User: The target is a MoaD/ThiS family protein from Pyrodictiaceae.

Target sequence: MNVLVNSNYYLRKLREGRLANINRQSQQDNTTIEVEVIGSLSAKLRTTKLVFSVKGRITVEELLALLANKLTSIFHNARPKPGILIFINGRDYRVYSKDELLGDRLKVVIIQVFHGG

Starting nanobody, numbered sequentially along its chain: QVQLQESGGGLVQAGGSLRLSCAASGSTSSITYYGWYRQAPGKQRELVAVITDVRTAYADSVKGRFTISRDNAKNTVYLQMDSLRPEDTAVYYCNAVDLTYGTKEYWGQGTQVTVSS

Predicted starting complex, target first:
Amino acid sequence: MNVLVNSNYYLRKLREGRLANINRQSQQDNTTIEVEVIGSLSAKLRTTKLVFSVKGRITVEELLALLANKLTSIFHNARPKPGILIFINGRDYRVYSKDELLGDRLKVVIIQVFHGG
Amino acid sequence: QVQLQESGGGLVQAGGSLRLSCAASGSTSSITYYGWYRQAPGKQRELVAVITDVRTAYADSVKGRFTISRDNAKNTVYLQMDSLRPEDTAVYYCNAVDLTYGTKEYWGQGTQVTVSS
């Protein structure tokens, strides 16, 4: 299964579980998400960069769910594991409001401060 | 565009304390996080502590003994090192990272910390 091609499908499934209105036929601006993994974590994950797009705008909660789906080893219950820091457009993700829609170009940086082993 | 200058290193007995300072100058308002790294002879440089707008994080090897803090009025980041051990001997580097426009990293020249038994 090609997870990179199906990010919009995954978002739709997340939103279906929330009783959200699903009937959107109009064209929407894409959100481009660039994820960079820095330091020892990049060697551990054997990747330094991921780039993908989704239709429409997303919240920080939706972004975390997408990241957890793509980088399963560093998340637990759609939250980064201890010692993992995540920055969105130069700010710690925790500074964004839960329901705030993020912009259309997201630079996500992930760094590990300490190791489990 | 950002300059970092460390100070406060030196020779100290095991069990002692030192406080390192990192004075930042230039375009510092865009810095996403500051960090302290250390490198012992023959070893890879390792992340020791990070401070962001909303939290701090530490390597397991120093948690409980080291404290990172900052004084925004002085544009200075500190590393308080208590209960020092011979294995803390290293060159300590201040690091500043700007993630708002690409990834820009700034490094100080380093300061030597030597812990004698």

Model: Every structure and binding outcome discussed here is a computational prediction, not a measurement.

User: The binder's Tyr58, in CDR2, grazes the target's Val113 and Phe114. How does Y58F look for binding?

Model: Unremarkable, with predicted binding about unchanged, so the starting design remains the current lead. Phe58 grazes the same pair, suggesting that the hydroxyl adds little.

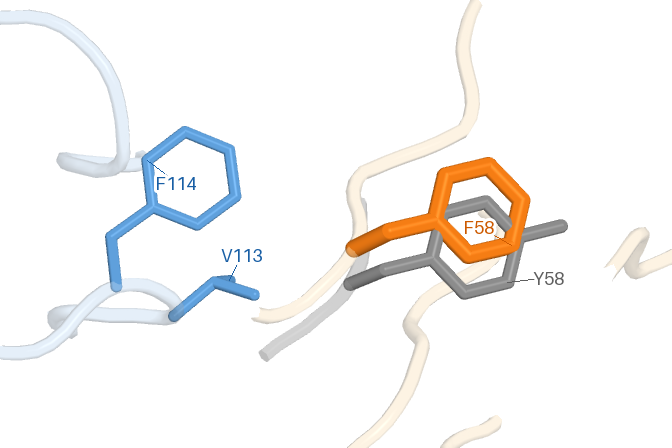
Y58F beside target Val113 and Phe114, with the old side chain gray, the new one orange and target residues blue. In every panel, a dashed line is a polar contact in that particular model; some don't hold up in repeat predictions, and the text doesn't count them.

User: Leu99 in CDR3 rests against the target's Phe87 and Val109. Would L99Q be a gain or a loss?

Model: A large predicted loss. The variant cannot be placed reliably on the target. Probably a polar amide is a poor match for these two hydrophobic strand residues.

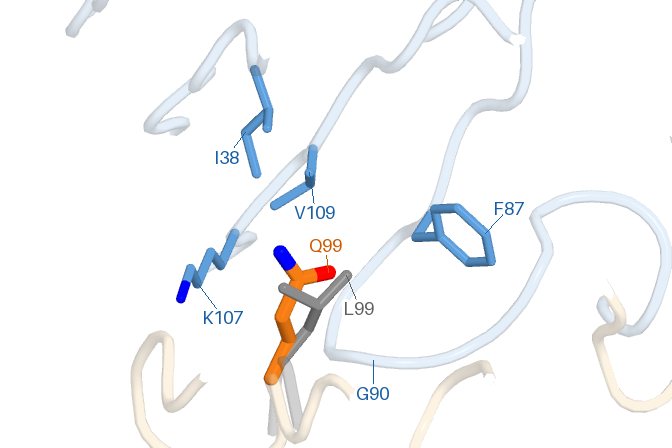
L99Q laid onto the earlier pose, near target Phe87 and Val109.

User: Thr32 in CDR1 contacts the target's Phe87 and Gly90, hydrogen-bonding to the glycine's backbone. Does T32K make a stronger partner than the current lead?

Model: No, a weaker one is predicted, with no dependable binding arrangement. Lysine may be too long for a spot so close to the target's backbone.

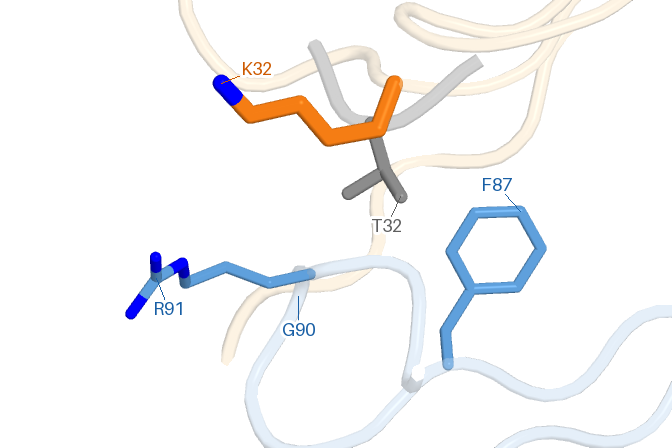
T32K with target Phe87, Gly90 and Arg91.

User: How does T32Q with Y58I look, replacing that same threonine and the tyrosine beside target Val113 and Phe114?

Model: Poor; predicted binding deteriorates, and the variant's placement is uncertain. Glutamine may be too long as well, but neither swap can be blamed separately.

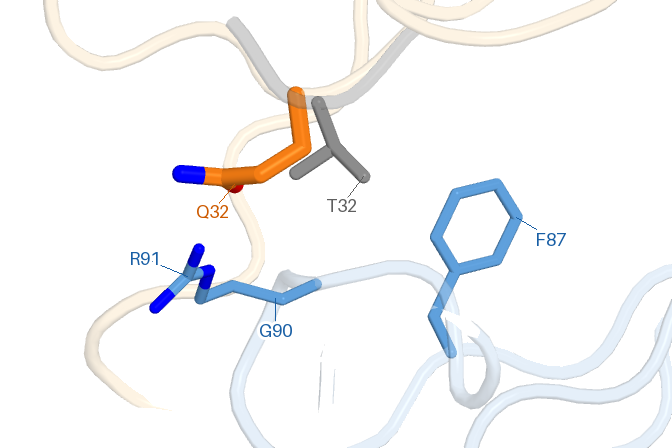
T32Q with target Phe87, Gly90 and Arg91.

User: Thr103 in CDR3 hydrogen-bonds to the target's Glu36 and Lys107. Is T103S a gain or a loss?

Model: Neither one in the predictions, so threonine stays. Ser103 only brushes Lys107, which suggests those hydrogen bonds contribute little.

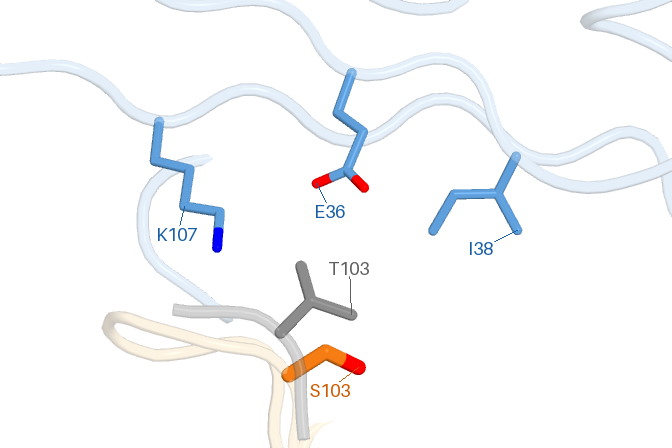
T103S with target Glu36, Ile38 and Lys107.

User: Asp53 in CDR2 has no consistent contact with the target. Does D53E give a stronger partner?

Model: Yes, a stronger one is predicted, and it becomes the current lead. Glu53 forms a salt bridge with the target's Arg91 and leans on Val95 in a target helix. The extra methylene probably gives the carboxylate the reach it needs.

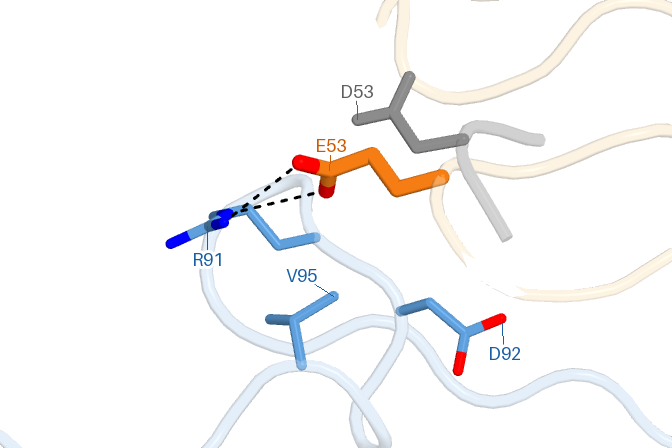
D53E with target Arg91, Asp92 and Val95.

User: In this lead, the binder's Tyr58 just brushes target Phe114. How does Y58F look here?

Model: Unremarkable, with modelled binding about the same, so tyrosine stays. Phe58 makes the same faint contact, and the hydroxyl again seems dispensable.

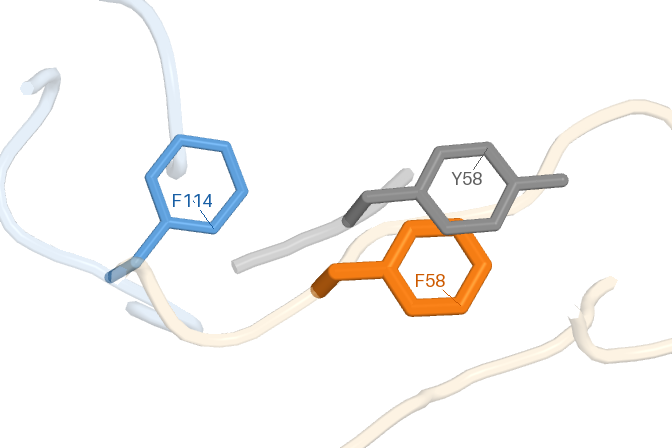
Y58F beside target Phe114.

User: Arg55 in CDR2 lies against target Leu85, near the similarly charged Arg94, while Thr100 in CDR3 grazes target Gly90. Would R55F with T100S be a gain or a loss?

Model: A large computed loss, leaving no trustworthy pose. Removing charge repulsion ought to help, so perhaps the rigid ring fits badly or the threonine's methyl matters. The two effects cannot be separated.

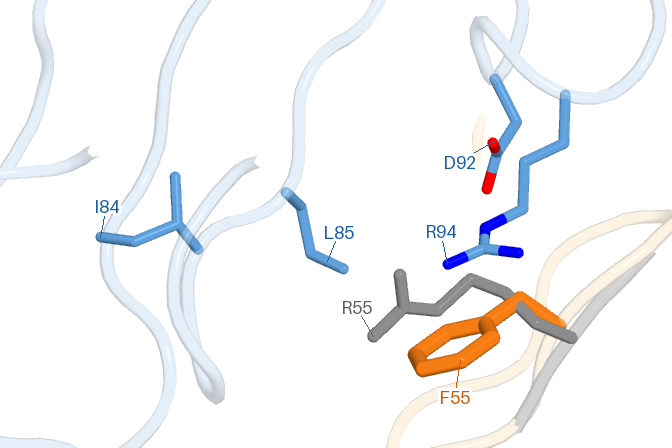
R55F laid onto the earlier pose, near target Leu85 and Arg94.

User: Ala59 in CDR2 sits against the target's Phe114. Does A59F make a stronger partner?

Model: No, it is expected to be weaker. The binder shifts, and Phe59 only skims target Val113 and Phe114. The binder's Leu47 and Val54 also lose their respective contacts with target Val113 and Val95. The bulky ring may not fit without displacing the binder.

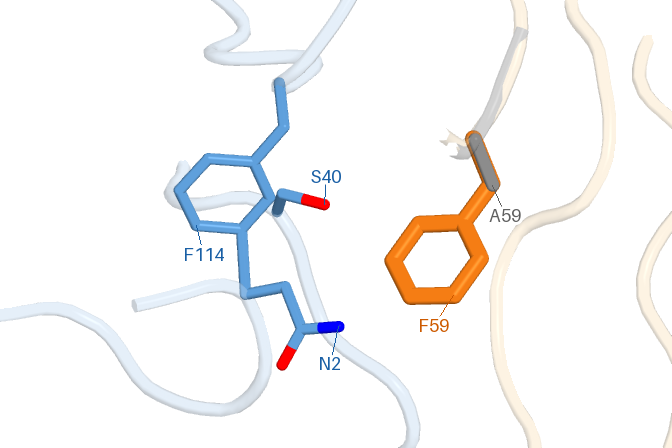
A59F with the old binder laid onto the new pose, near target Asn2, Ser40 and Phe114.

User: Tyr101 in CDR3 makes no lasting target contact. How does Y101N look?

Model: Unremarkable: predicted binding hardly moves, and the current lead stands. Asn101 finds no steady partner either, so this side chain probably matters little.

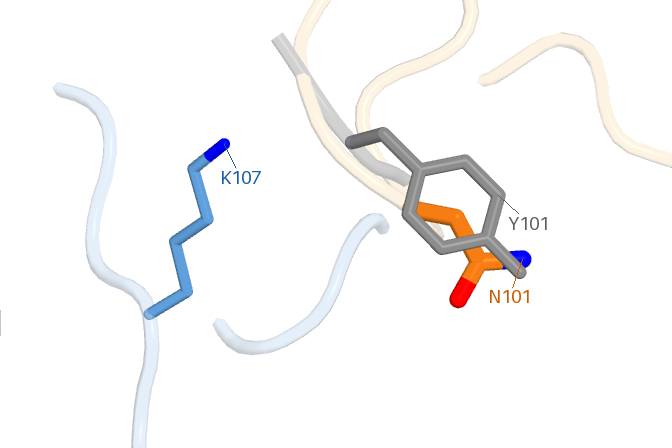
Y101N near target Lys107.

User: Back at the binder's Ala59, against target Phe114, would A59K be a gain or a loss?

Model: A predicted gain, and it joins Glu53 in the current lead. Lys59 keeps the contact with Phe114 and forms no new salt bridge. Its flexible hydrocarbon stem may lie along the ring in a way that rigid phenylalanine cannot.

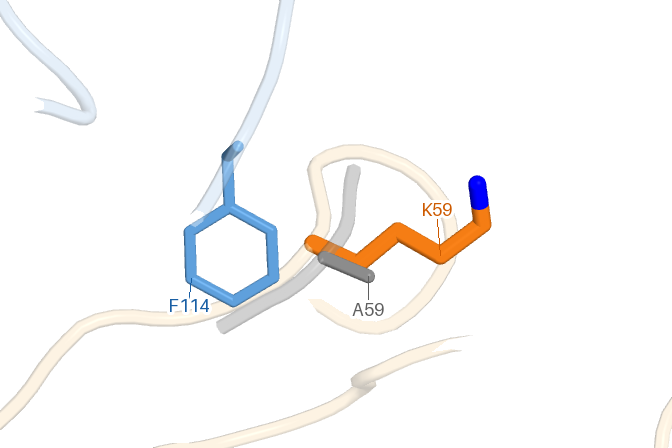
A59K beside target Phe114.

User: Val50 in CDR2 touches target Leu85, and Leu99 in CDR3 touches target Phe87 and Val109. Does V50F with L99V give a stronger partner?

Model: No, a far weaker one is predicted. Phe50 reaches target Leu85, Val113 and Phe114, while Val99 keeps leucine's partners. The binder's Thr103 gains a hydrogen bond to target Glu36, and its Glu105 meets target Leu41.

However, the binder's Thr32 loses its packing and hydrogen bond with target Gly90, and its Thr52 loses a hydrogen bond to target Asp92. That grip on the target's loop may outweigh the added contacts, though neither swap can be singled out.

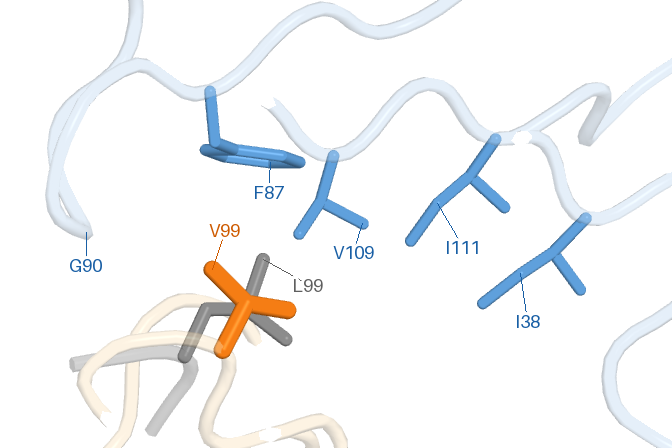
L99V with target residues including Phe87, Gly90 and Val109.

User: Tyr33 in CDR1 presses against the target's Phe87 and Ile111. How does Y33V look?

Model: Poor; modelled binding deteriorates. Val33 keeps Phe87 but trades Ile111 for target Leu41. The binder's Val50, Thr52 and Arg55 gain contacts with target Val113, Leu85 and the Ile84 backbone, respectively, yet its Thr32 loses the hydrogen bond to Gly90. The larger ring probably covers the hydrophobic strands better and helps position its neighbor.

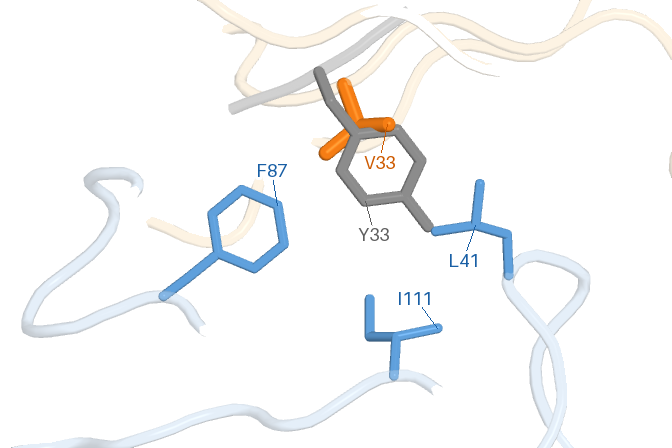
Y33V with target Leu41, Phe87 and Ile111.

User: The binder's Glu53 pairs with target Arg91 and touches Val95. Is E53W a gain or a loss?

Model: A large predicted loss, with no convincing placement on the target. Tryptophan cannot form the salt bridge, and its bulk may add to the cost.

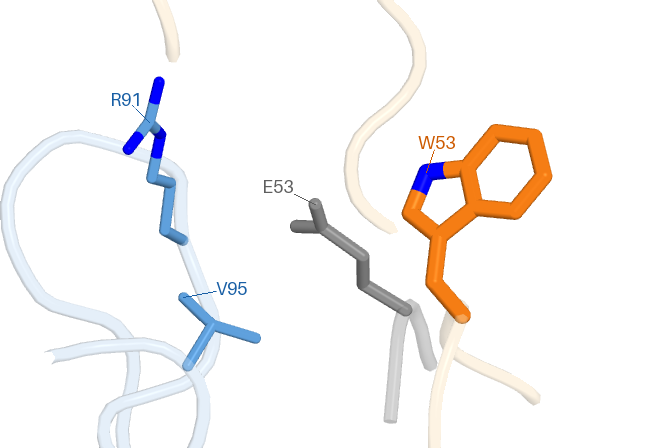
E53W with target Arg91 and Val95.

User: The binder's Thr32 contacts target Phe87 and Gly90, and its Arg55 sits on target Leu85 near Arg94. Does T32S with R55T make a stronger partner?

Model: Yes, by prediction, and both swaps enter the current lead. Ser32 no longer packs against Gly90 but keeps the backbone hydrogen bond and the Phe87 contact. Thr55 leaves Leu85 and lightly touches target Asp92 and Arg94. Relief of charge repulsion is a plausible reason, though the credit belongs to the pair.

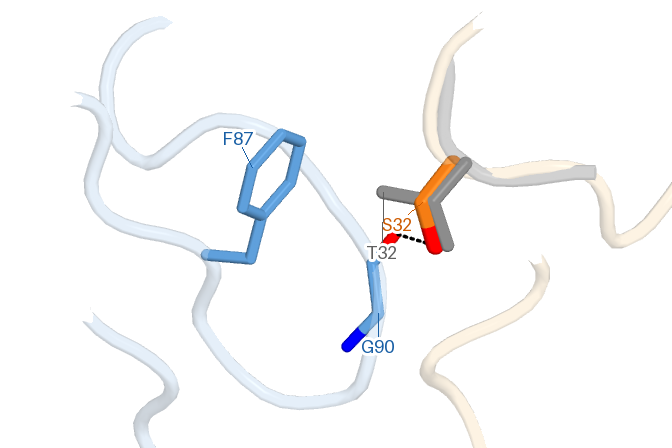
T32S with target Phe87 and Gly90.

User: The binder's Lys59 now only grazes target Phe114. How does reverting it with K59A look?

Model: Very poor; predicted binding deteriorates sharply, so lysine stays. Ala59 has no stable contact, the binder shifts, and its Val50 comes away from target Leu85. Lysine may help maintain the pose, but its faint contact does not explain so large an effect.

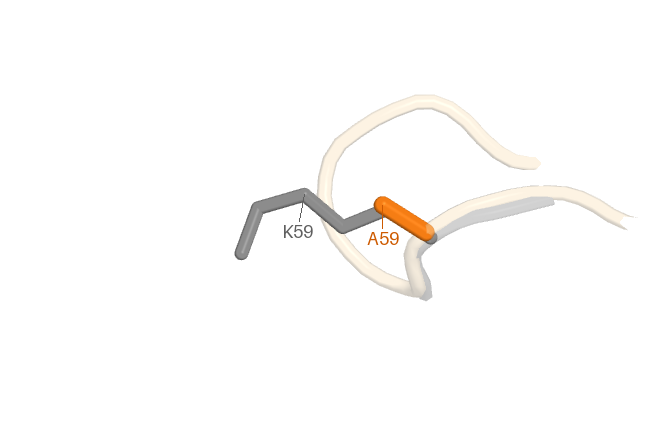
K59A with the old binder laid onto the new pose.

User: The binder's Leu99 still rests on target Phe87 and Val109. Would L99F be a gain or a loss?

Model: Neither one as modelled, so leucine stays. Phe99 keeps both contacts and adds target Ile38, while the binder's Tyr33 loses target Ile111. These changes may cancel out.

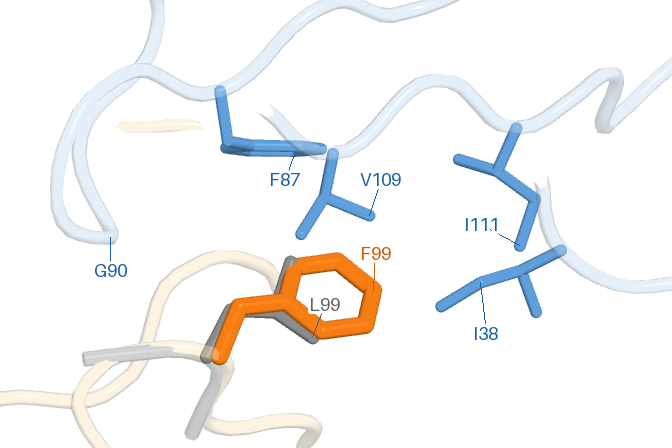
L99F with target Ile38, Phe87, Val109 and Ile111.

User: Which design is best overall?

Model: The one carrying T32S, D53E, R55T and A59K, which is predicted to bind far better than the start, with a confidently modelled interface.

Its sequence: QVQLQESGGGLVQAGGSLRLSCAASGSTSSISYYGWYRQAPGKQRELVAVITEVTTAYKDSVKGRFTISRDNAKNTVYLQMDSLRPEDTAVYYCNAVDLTYGTKEYWGQGTQVTVSS

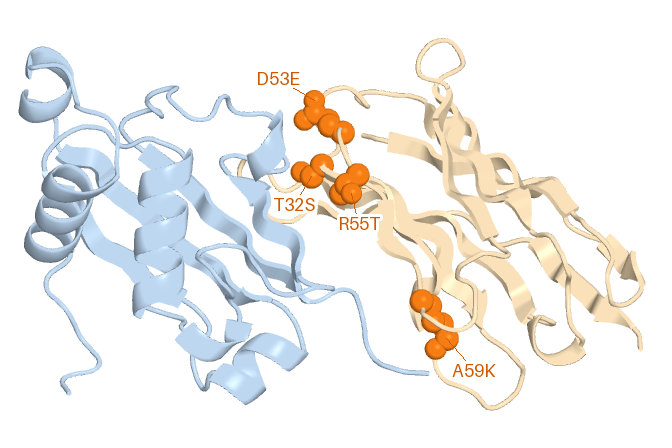
The whole final complex, with the target pale blue, the binder pale orange and side chains that differ from the start as orange spheres.

User: What does this target want from a binder?

Model: The predictions favor hydrophobic cover for its strands. The binder's Tyr33 covers target Phe87 and Ile111, leucine or phenylalanine at 99 covers Phe87 and Val109, and Val50 meets Leu85. Nearby, the binder's Leu47 and Ala57 rest on target Val113 and Phe114.

They also favor a precise polar grip on the target's loop: a small hydroxyl side chain at binder position 32 for the Gly90 backbone, Thr52 for Asp92, and glutamate at 53 to reach Arg91. Lysine is preferred at 59, and neutral threonine at 55 suits the area near target Arg94, at least alongside Ser32. Binder positions 58, 101 and 103 tolerate the single swaps tried.

The predictions argue against long side chains at 32, valine at 33, tryptophan at 53, phenylalanine at 59 and a polar amide at 99, as well as the pairs R55F with T100S and V50F with L99V. Added contacts elsewhere appear not to make up for loosening the hold on the target's Gly90 loop.